# Shaping a minibinder for the ribonuclease P protein

The binder covers a surface where a helix lies beside a set of strands, with arginines scattered around exposed nonpolar patches and small polar side chains. This surface belongs to the protein component of ribonuclease P from Alphaproteobacteria.

Target sequence: MRRLKKRAEFVRVARGSRVGRSAFSLQANDRELVEPGVGFTVTKQTGNSPQRNRIRRRLRAAVKACETHFQPQHDYVLVGRREALSMPFDRLVHELGGAIPKVHARKKN

Starting binder: QEEEDRDQAARIADVVALGEADGSVEGVREWIELLRSLKVSPKIRPKYDEAVRRLQELLAEAEAREAAQQ

A model of the two together, with the target as the first chain:
């Protein structure tokens, strides 16, 4: 999957659909390019630097485990939450796998 | 209706988090614009108003940083 880096990409995805889970929020919006993209956001209020880095690593690993669930012509953003530090990895993957079809069923806002 | 209010409140919180991670003048302005475009029920208006205040504080901080660089 392509990695989102530019602010405009994050803003465009934030205008799309979202679904919340205890360990993350998943946002999605459509895009012309076939390769799906993913971005990650973890604020300083979520934890200290090592904790934020661990959240990012765990969310990236969960995305890789669910890679075939992400649809072409879409970009996604995961907003990490504190619970992503401690949630068992298999559960994190399961939560993400369930969130992907749900975010596609939600209306854009 | 309670589910819709929770979803709106969570979306507002996500926008604030994205604005905090951005921190630039142009970026925070765009996050404020997105926040103002959200439909807000009376029950979550206090949370919306707090989010607007927070992003405006971030904008003022970003503007001060740019001014100091001149």

None of these binders has been made or tested, so every structure and binding effect is a prediction. Each step alters the parent, meaning the best design so far. Residues belong to the binder unless identified as the target's.

## 1. R11→Q

What happens when glutamine replaces this arginine in the binder's first helix?

Prediction: The substitution is predicted to impair binding. R11 hydrogen-bonds to the backbone of target A14 and G16 and rests against target R18 and N109. Glutamine may be too short to do the same, though the variant cannot be placed reliably.

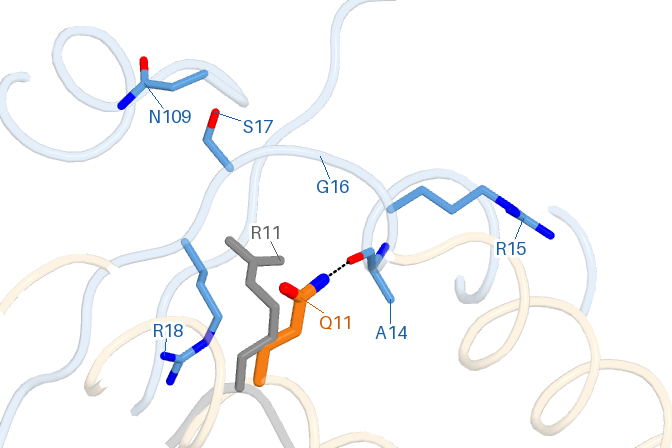
R11→Q, with the old side chain gray, the new one orange, and target residues including A14, G16 and R18 blue. In every panel, a dashed line is a polar contact in that particular model; the text counts only contacts that most of the models share.

## 2. L38→M

How does methionine compare with leucine in this binder loop?

Prediction: Binding is predicted to stay about the same, so the parent stands. L38 lies against target N109, whereas methionine finds no lasting partner, and R11 loses its hydrogen bond to target A14. Neither contact seems essential.

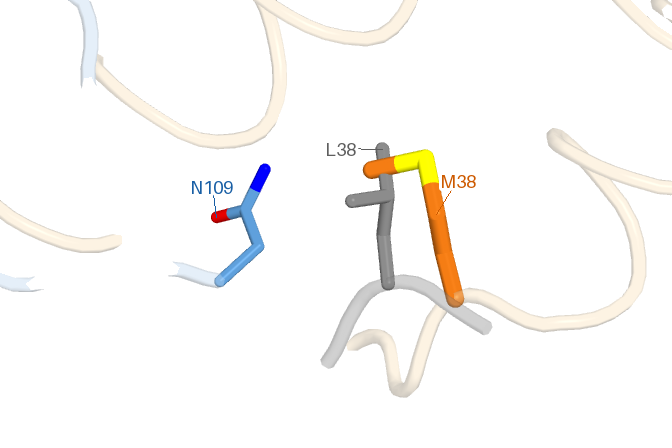
L38→M beside target N109.

## 3. E33→D

Does shortening an acidic side chain in the second helix matter?

Prediction: Little change in binding is expected, and E33 stays. Both side chains only graze target R15, so there is probably little to gain or lose.

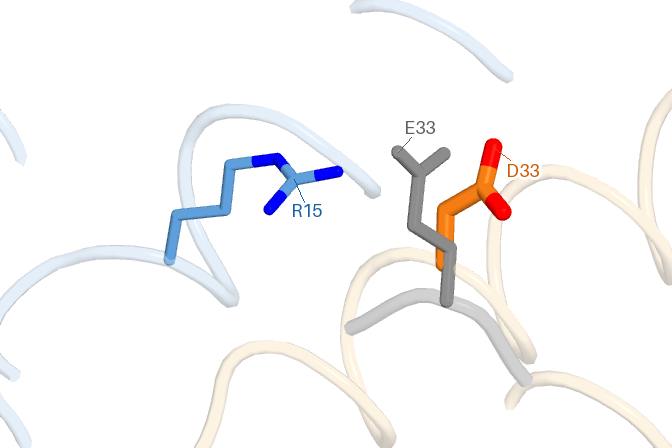
E33→D beside target R15.

## 4. A10→G, A17→I and L34→V

What follows from trimming two side chains and enlarging another across the first two helices?

Prediction: Together, these substitutions are predicted to improve binding greatly, and all three enter the new parent. Where A17 hardly reaches the target, I17 settles against target T43 and V79. G10, like the alanine before it, only brushes target R18. V34 gives up leucine's packing against target A14 and R15. Elsewhere, E20 gains a hydrogen bond to target T43, and R11 loses the one to target A14.

Isoleucine plausibly fills space over the target's strands and buries nonpolar surface, but its contribution cannot be separated from the other two.

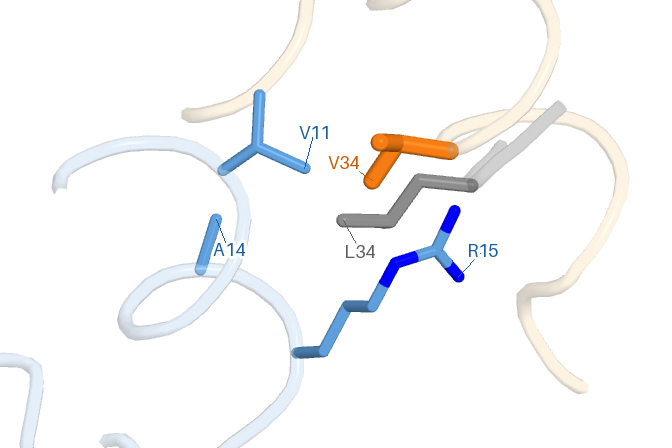
L34→V with target V11, A14 and R15.

## 5. E26→K

What does reversing a charge in the second helix do?

Prediction: Computed binding hardly moves, and the parent is retained. E26 forms a salt bridge with target R7 in the starting design, but in this parent it only skims that arginine, as does lysine. Such loose contact may explain the indifference to charge.

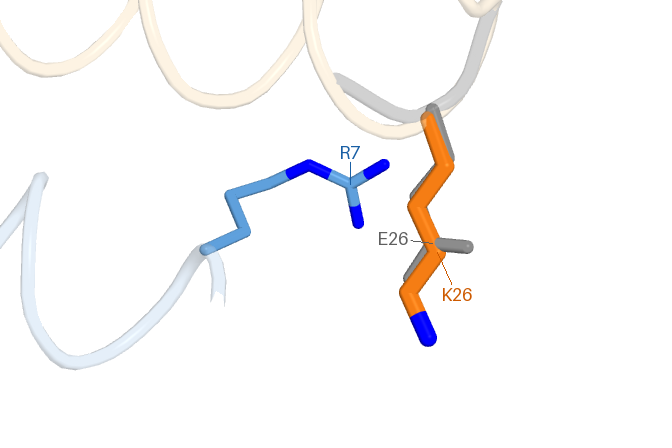
E26→K beside target R7.

## 6. D14→N

Suppose this first-helix aspartate keeps its shape but loses its charge: what then?

Prediction: This is predicted to impair binding severely. D14 lies against target R18, forms a salt bridge with it, and hydrogen-bonds to target S25 and Q27. Asparagine keeps only the bond to target S25. Since the two side chains are alike in size, the carboxylate is probably what holds this network together.

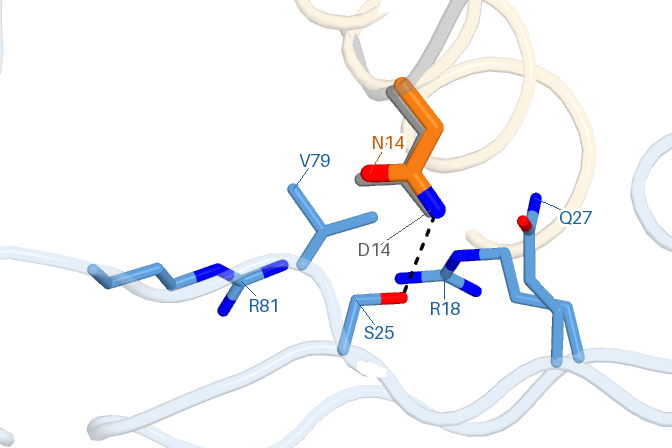
D14→N among target R18, S25 and Q27.

## 7. R11→N, D14→T and W31→F

How does the binder respond to two neutral polar residues in its first helix and a smaller ring in its second?

Prediction: The combination is predicted to impair binding. N11 hydrogen-bonds to target R18 in place of the backbone of target G16. T14 touches target R18 and Q27 without aspartate's polar bonds. F31 still meets target F10 and V11 but lacks tryptophan's reach to target A14.

E20 also loses its bond to target T43, while V34 and L38 gain packing. Those gains may cushion the loss of D14, but no single effect is isolated.

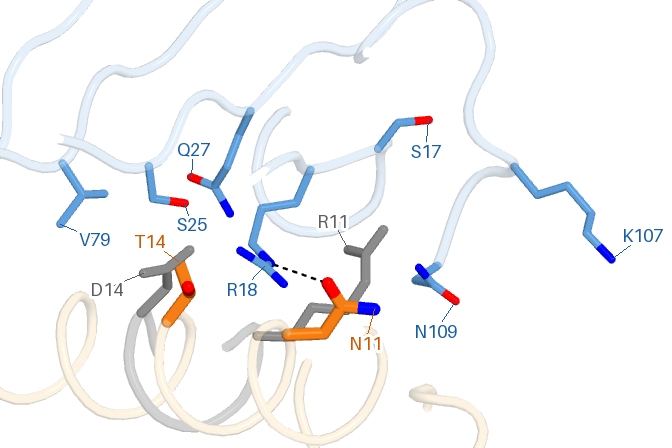
R11→N and D14→T with target R18, S25, Q27 and N109.

## 8. D7→Q, L18→W and E20→Y

What if the first helix takes on an amide and two aromatic rings?

Prediction: These changes are predicted to impair binding sharply. In the parent, D7 pairs with target R106, L18 rests on target T41, and E20 hydrogen-bonds to target T43. The rings may crowd this surface, although the variant has no dependable placement to confirm it.

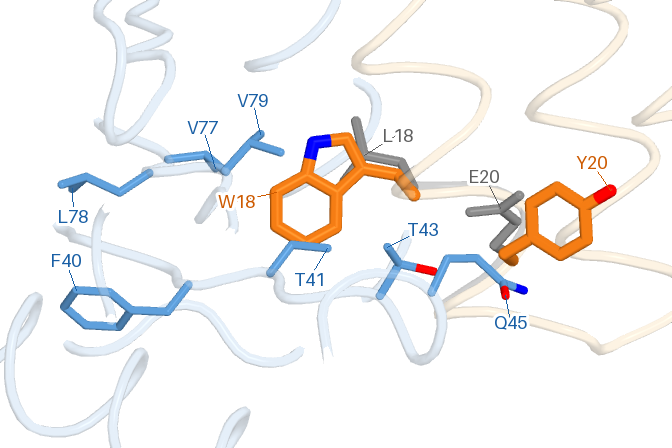
L18→W and E20→Y overlaid on the parent's pose, near target T41, T43 and Q45.

## 9. E30→Q

Does the charge at this second-helix position make a difference?

Prediction: Binding is predicted to be essentially unchanged, so E30 remains. Glutamate leans on target V11, while glutamine makes only glancing contact with target R7 and V11. Packing against valine needs no charge, and loosening it appears to cost little.

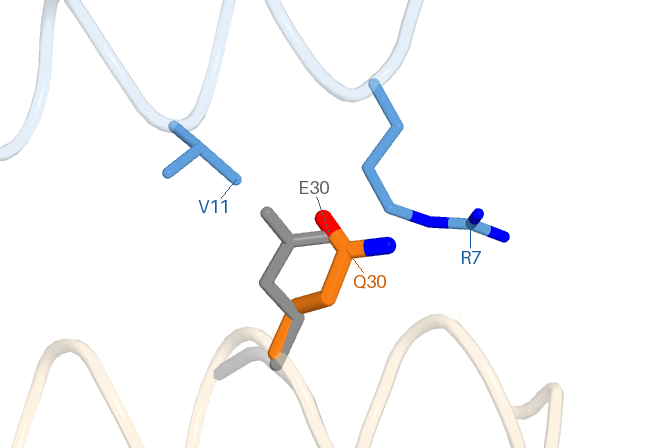
E30→Q with target R7 and V11.

## 10. G10→Y, D22→W and E30→W

What comes of spreading three aromatic residues over the first two helices?

Prediction: The trio is predicted to impair binding heavily. It removes the salt bridge from D22 to target R7, replaces E30 against target V11, and adds bulk at G10 near target R18. Lost charge pairing and crowding are both plausible causes, but the bound arrangement is uncertain.

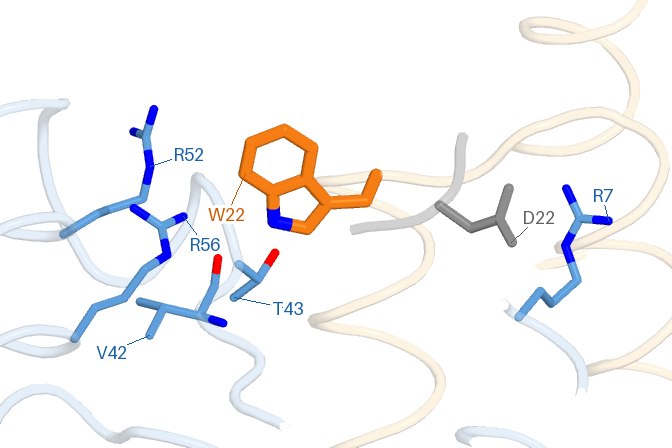
D22→W overlaid on the parent's pose, near target R7, R52 and R56.

## 11. D14→L

How does a nonpolar side chain fare at position 14?

Prediction: Leucine is predicted to impair binding greatly. It branches like aspartate but cannot form the salt bridge to target R18 or the hydrogen bonds to target S25 and Q27. No trustworthy complex emerges, yet the outcome agrees with the asparagine result in suggesting a need for the carboxylate.

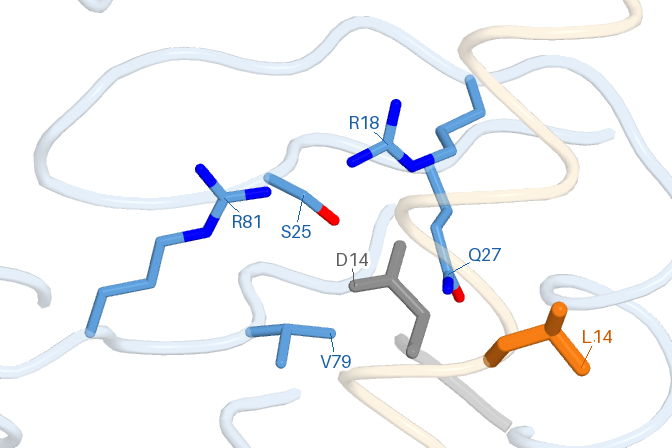
D14→L overlaid on the parent's pose, among target R18, S25 and Q27.

## 12. S24→V, W31→F and L38→M

What happens when two loop substitutions accompany phenylalanine at position 31?

Prediction: A large impairment of binding is predicted. Valine lacks the hydroxyl of S24, which hydrogen-bonds to target R7, and phenylalanine offers less surface than W31 to target F10, V11 and A14. L38→M makes little difference in step 2, so suspicion falls on the other two, though that parent differs and this variant's contacts are unresolved.

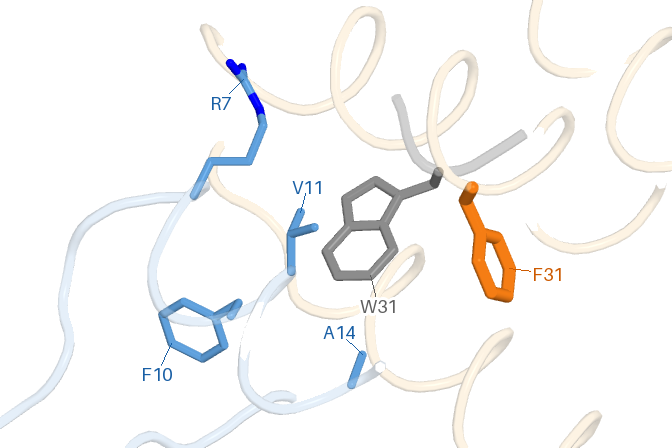
W31→F overlaid on the parent's pose, near target F10, V11 and A14.

## 13. R11→K

How does one positive side chain compare with another at position 11?

Prediction: Lysine is predicted to impair binding. It stays against target R18 but loses the backbone hydrogen bond to target G16 and the packing with target N109. New contacts from the G10 backbone to target R18 and from V34 to target R15 apparently fail to compensate. Arginine's long reach and flat guanidinium group seem to matter beyond charge alone.

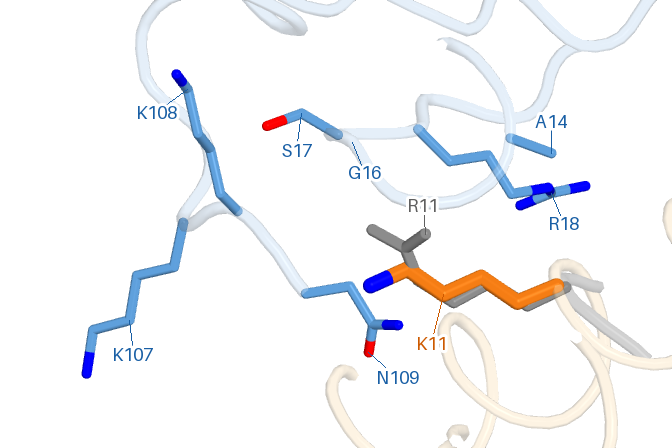
R11→K with target G16, R18 and N109.

## 14. G27→S

What does adding a small side chain to the second helix do here?

Prediction: Serine is predicted to impair binding strongly. G27 scarcely meets target R7, whereas S27 presses against it. That arginine gains packing with E26 and a salt bridge with E30 but loses its hydrogen bond to S24. Glycine may leave it room to sit favorably, though the contacts alone do not explain so large a penalty.

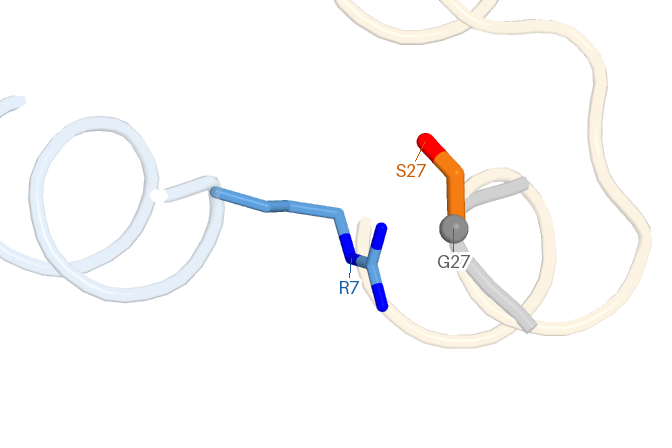
G27→S beside target R7.

## 15. G10→T, R11→W and G27→E

What if both of these glycines gain side chains while position 11 becomes aromatic?

Prediction: The set is predicted to impair binding severely. Tryptophan is unlikely to reproduce the bond from R11 to target G16, and the other substitutions add bulk near target R18 and R7. With no reliable model of the complex, the blame cannot be divided.

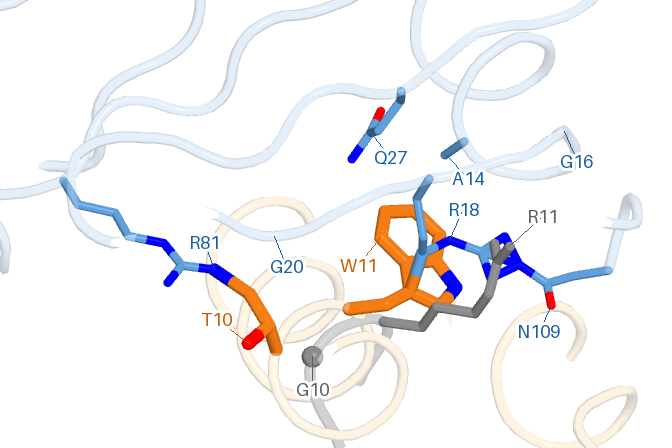
R11→W and G10→T with target G16, R18 and N109.

## 16. D7→E, D14→F and I44→E

How do a longer acid and a ring in the first helix combine with a new charge in the third?

Prediction: They are predicted to impair binding by a wide margin. In the parent, D7 pairs with target R106, D14 holds its polar network, and I44 has no steady target partner. The new contacts cannot be assigned. Losing D14 could suffice, given steps 6 and 11, although the other substitutions may contribute.

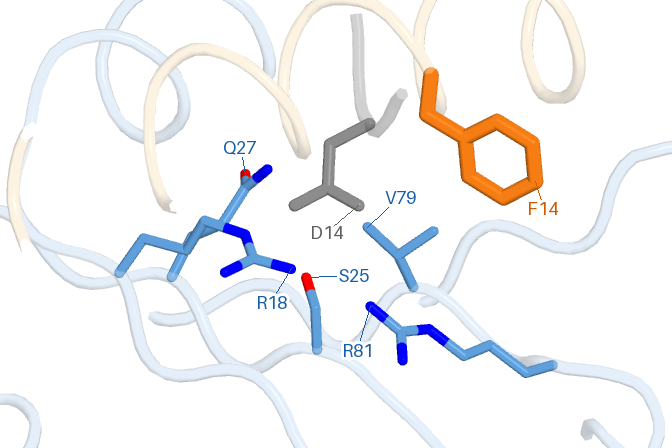
D14→F overlaid on the parent's pose, among target R18, S25 and Q27.

## 17. D7→N

What happens when this first-helix aspartate becomes an amide?

Prediction: The substitution is predicted to improve binding, and it is kept. D7 forms a salt bridge with target R106. N7 instead hydrogen-bonds to both the backbone and side chain of target R18 and nestles against both arginines. Meanwhile, E4 gains a salt bridge to target R106, and target N109 gains a hydrogen bond with Q8 and packing from L38.

An amide both donates and accepts hydrogen bonds, which probably suits this target strand while a neighboring acid takes over the charge pairing.

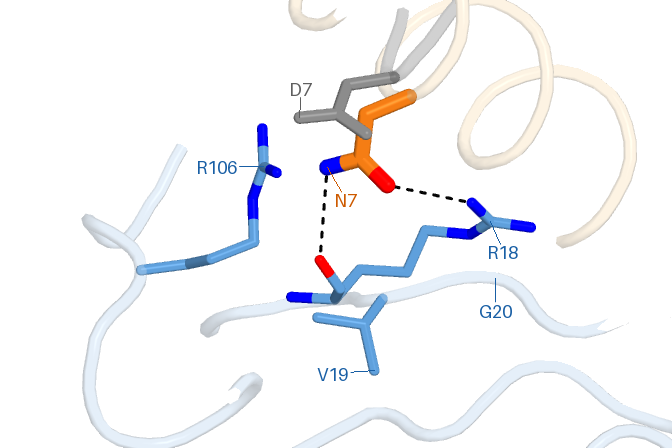
D7→N with target R18, V19, G20 and R106.

## The resulting binder

The best design overall carries A10→G, A17→I, L34→V and D7→N. It is predicted to bind far better than the starting design, and its interface is modelled with confidence.

Final sequence: QEEEDRNQAGRIADVVILGEADGSVEGVREWIEVLRSLKVSPKIRPKYDEAVRRLQELLAEAEAREAAQQ

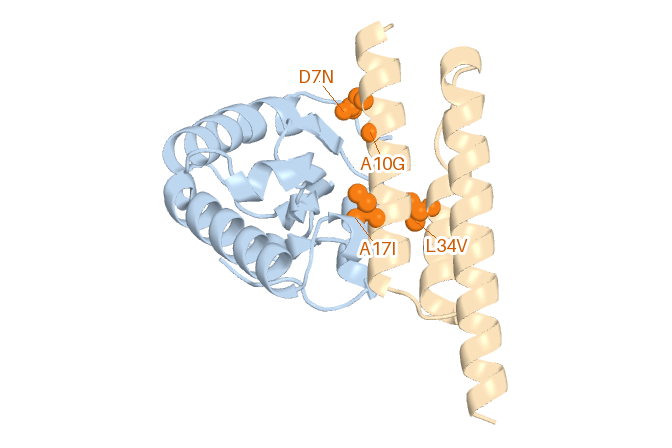
The final complex, with the target pale blue, the binder pale orange, and side chains that differ from the start as orange spheres.

## What does this target want from a binder?

The predictions favor a first helix that offers specific polar groups around target R18: an amide at position 7, arginine at 11 to reach the backbone of target G16, and aspartate at 14 to link target R18 and S25. Single substitutions support each choice. An arginine-rich target does not reward acids everywhere, since the same change from aspartate to asparagine is favored at 7 and strongly disfavored at 14.

Farther along, the favored design places aliphatic I17 and L18 over target T41, T43 and V79, and the broad ring of W31 over target F10, V11 and A14. E20 hydrogen-bonds to target T43, while D22 and S24 hold target R7. Support for these residues is less direct, because they change only in combinations.

Positions 26, 30, 33 and 38 tolerate the single substitutions tried. The predictions argue against replacing R11 or D14, giving G27 a side chain, or loading the interface with several new aromatic rings at once.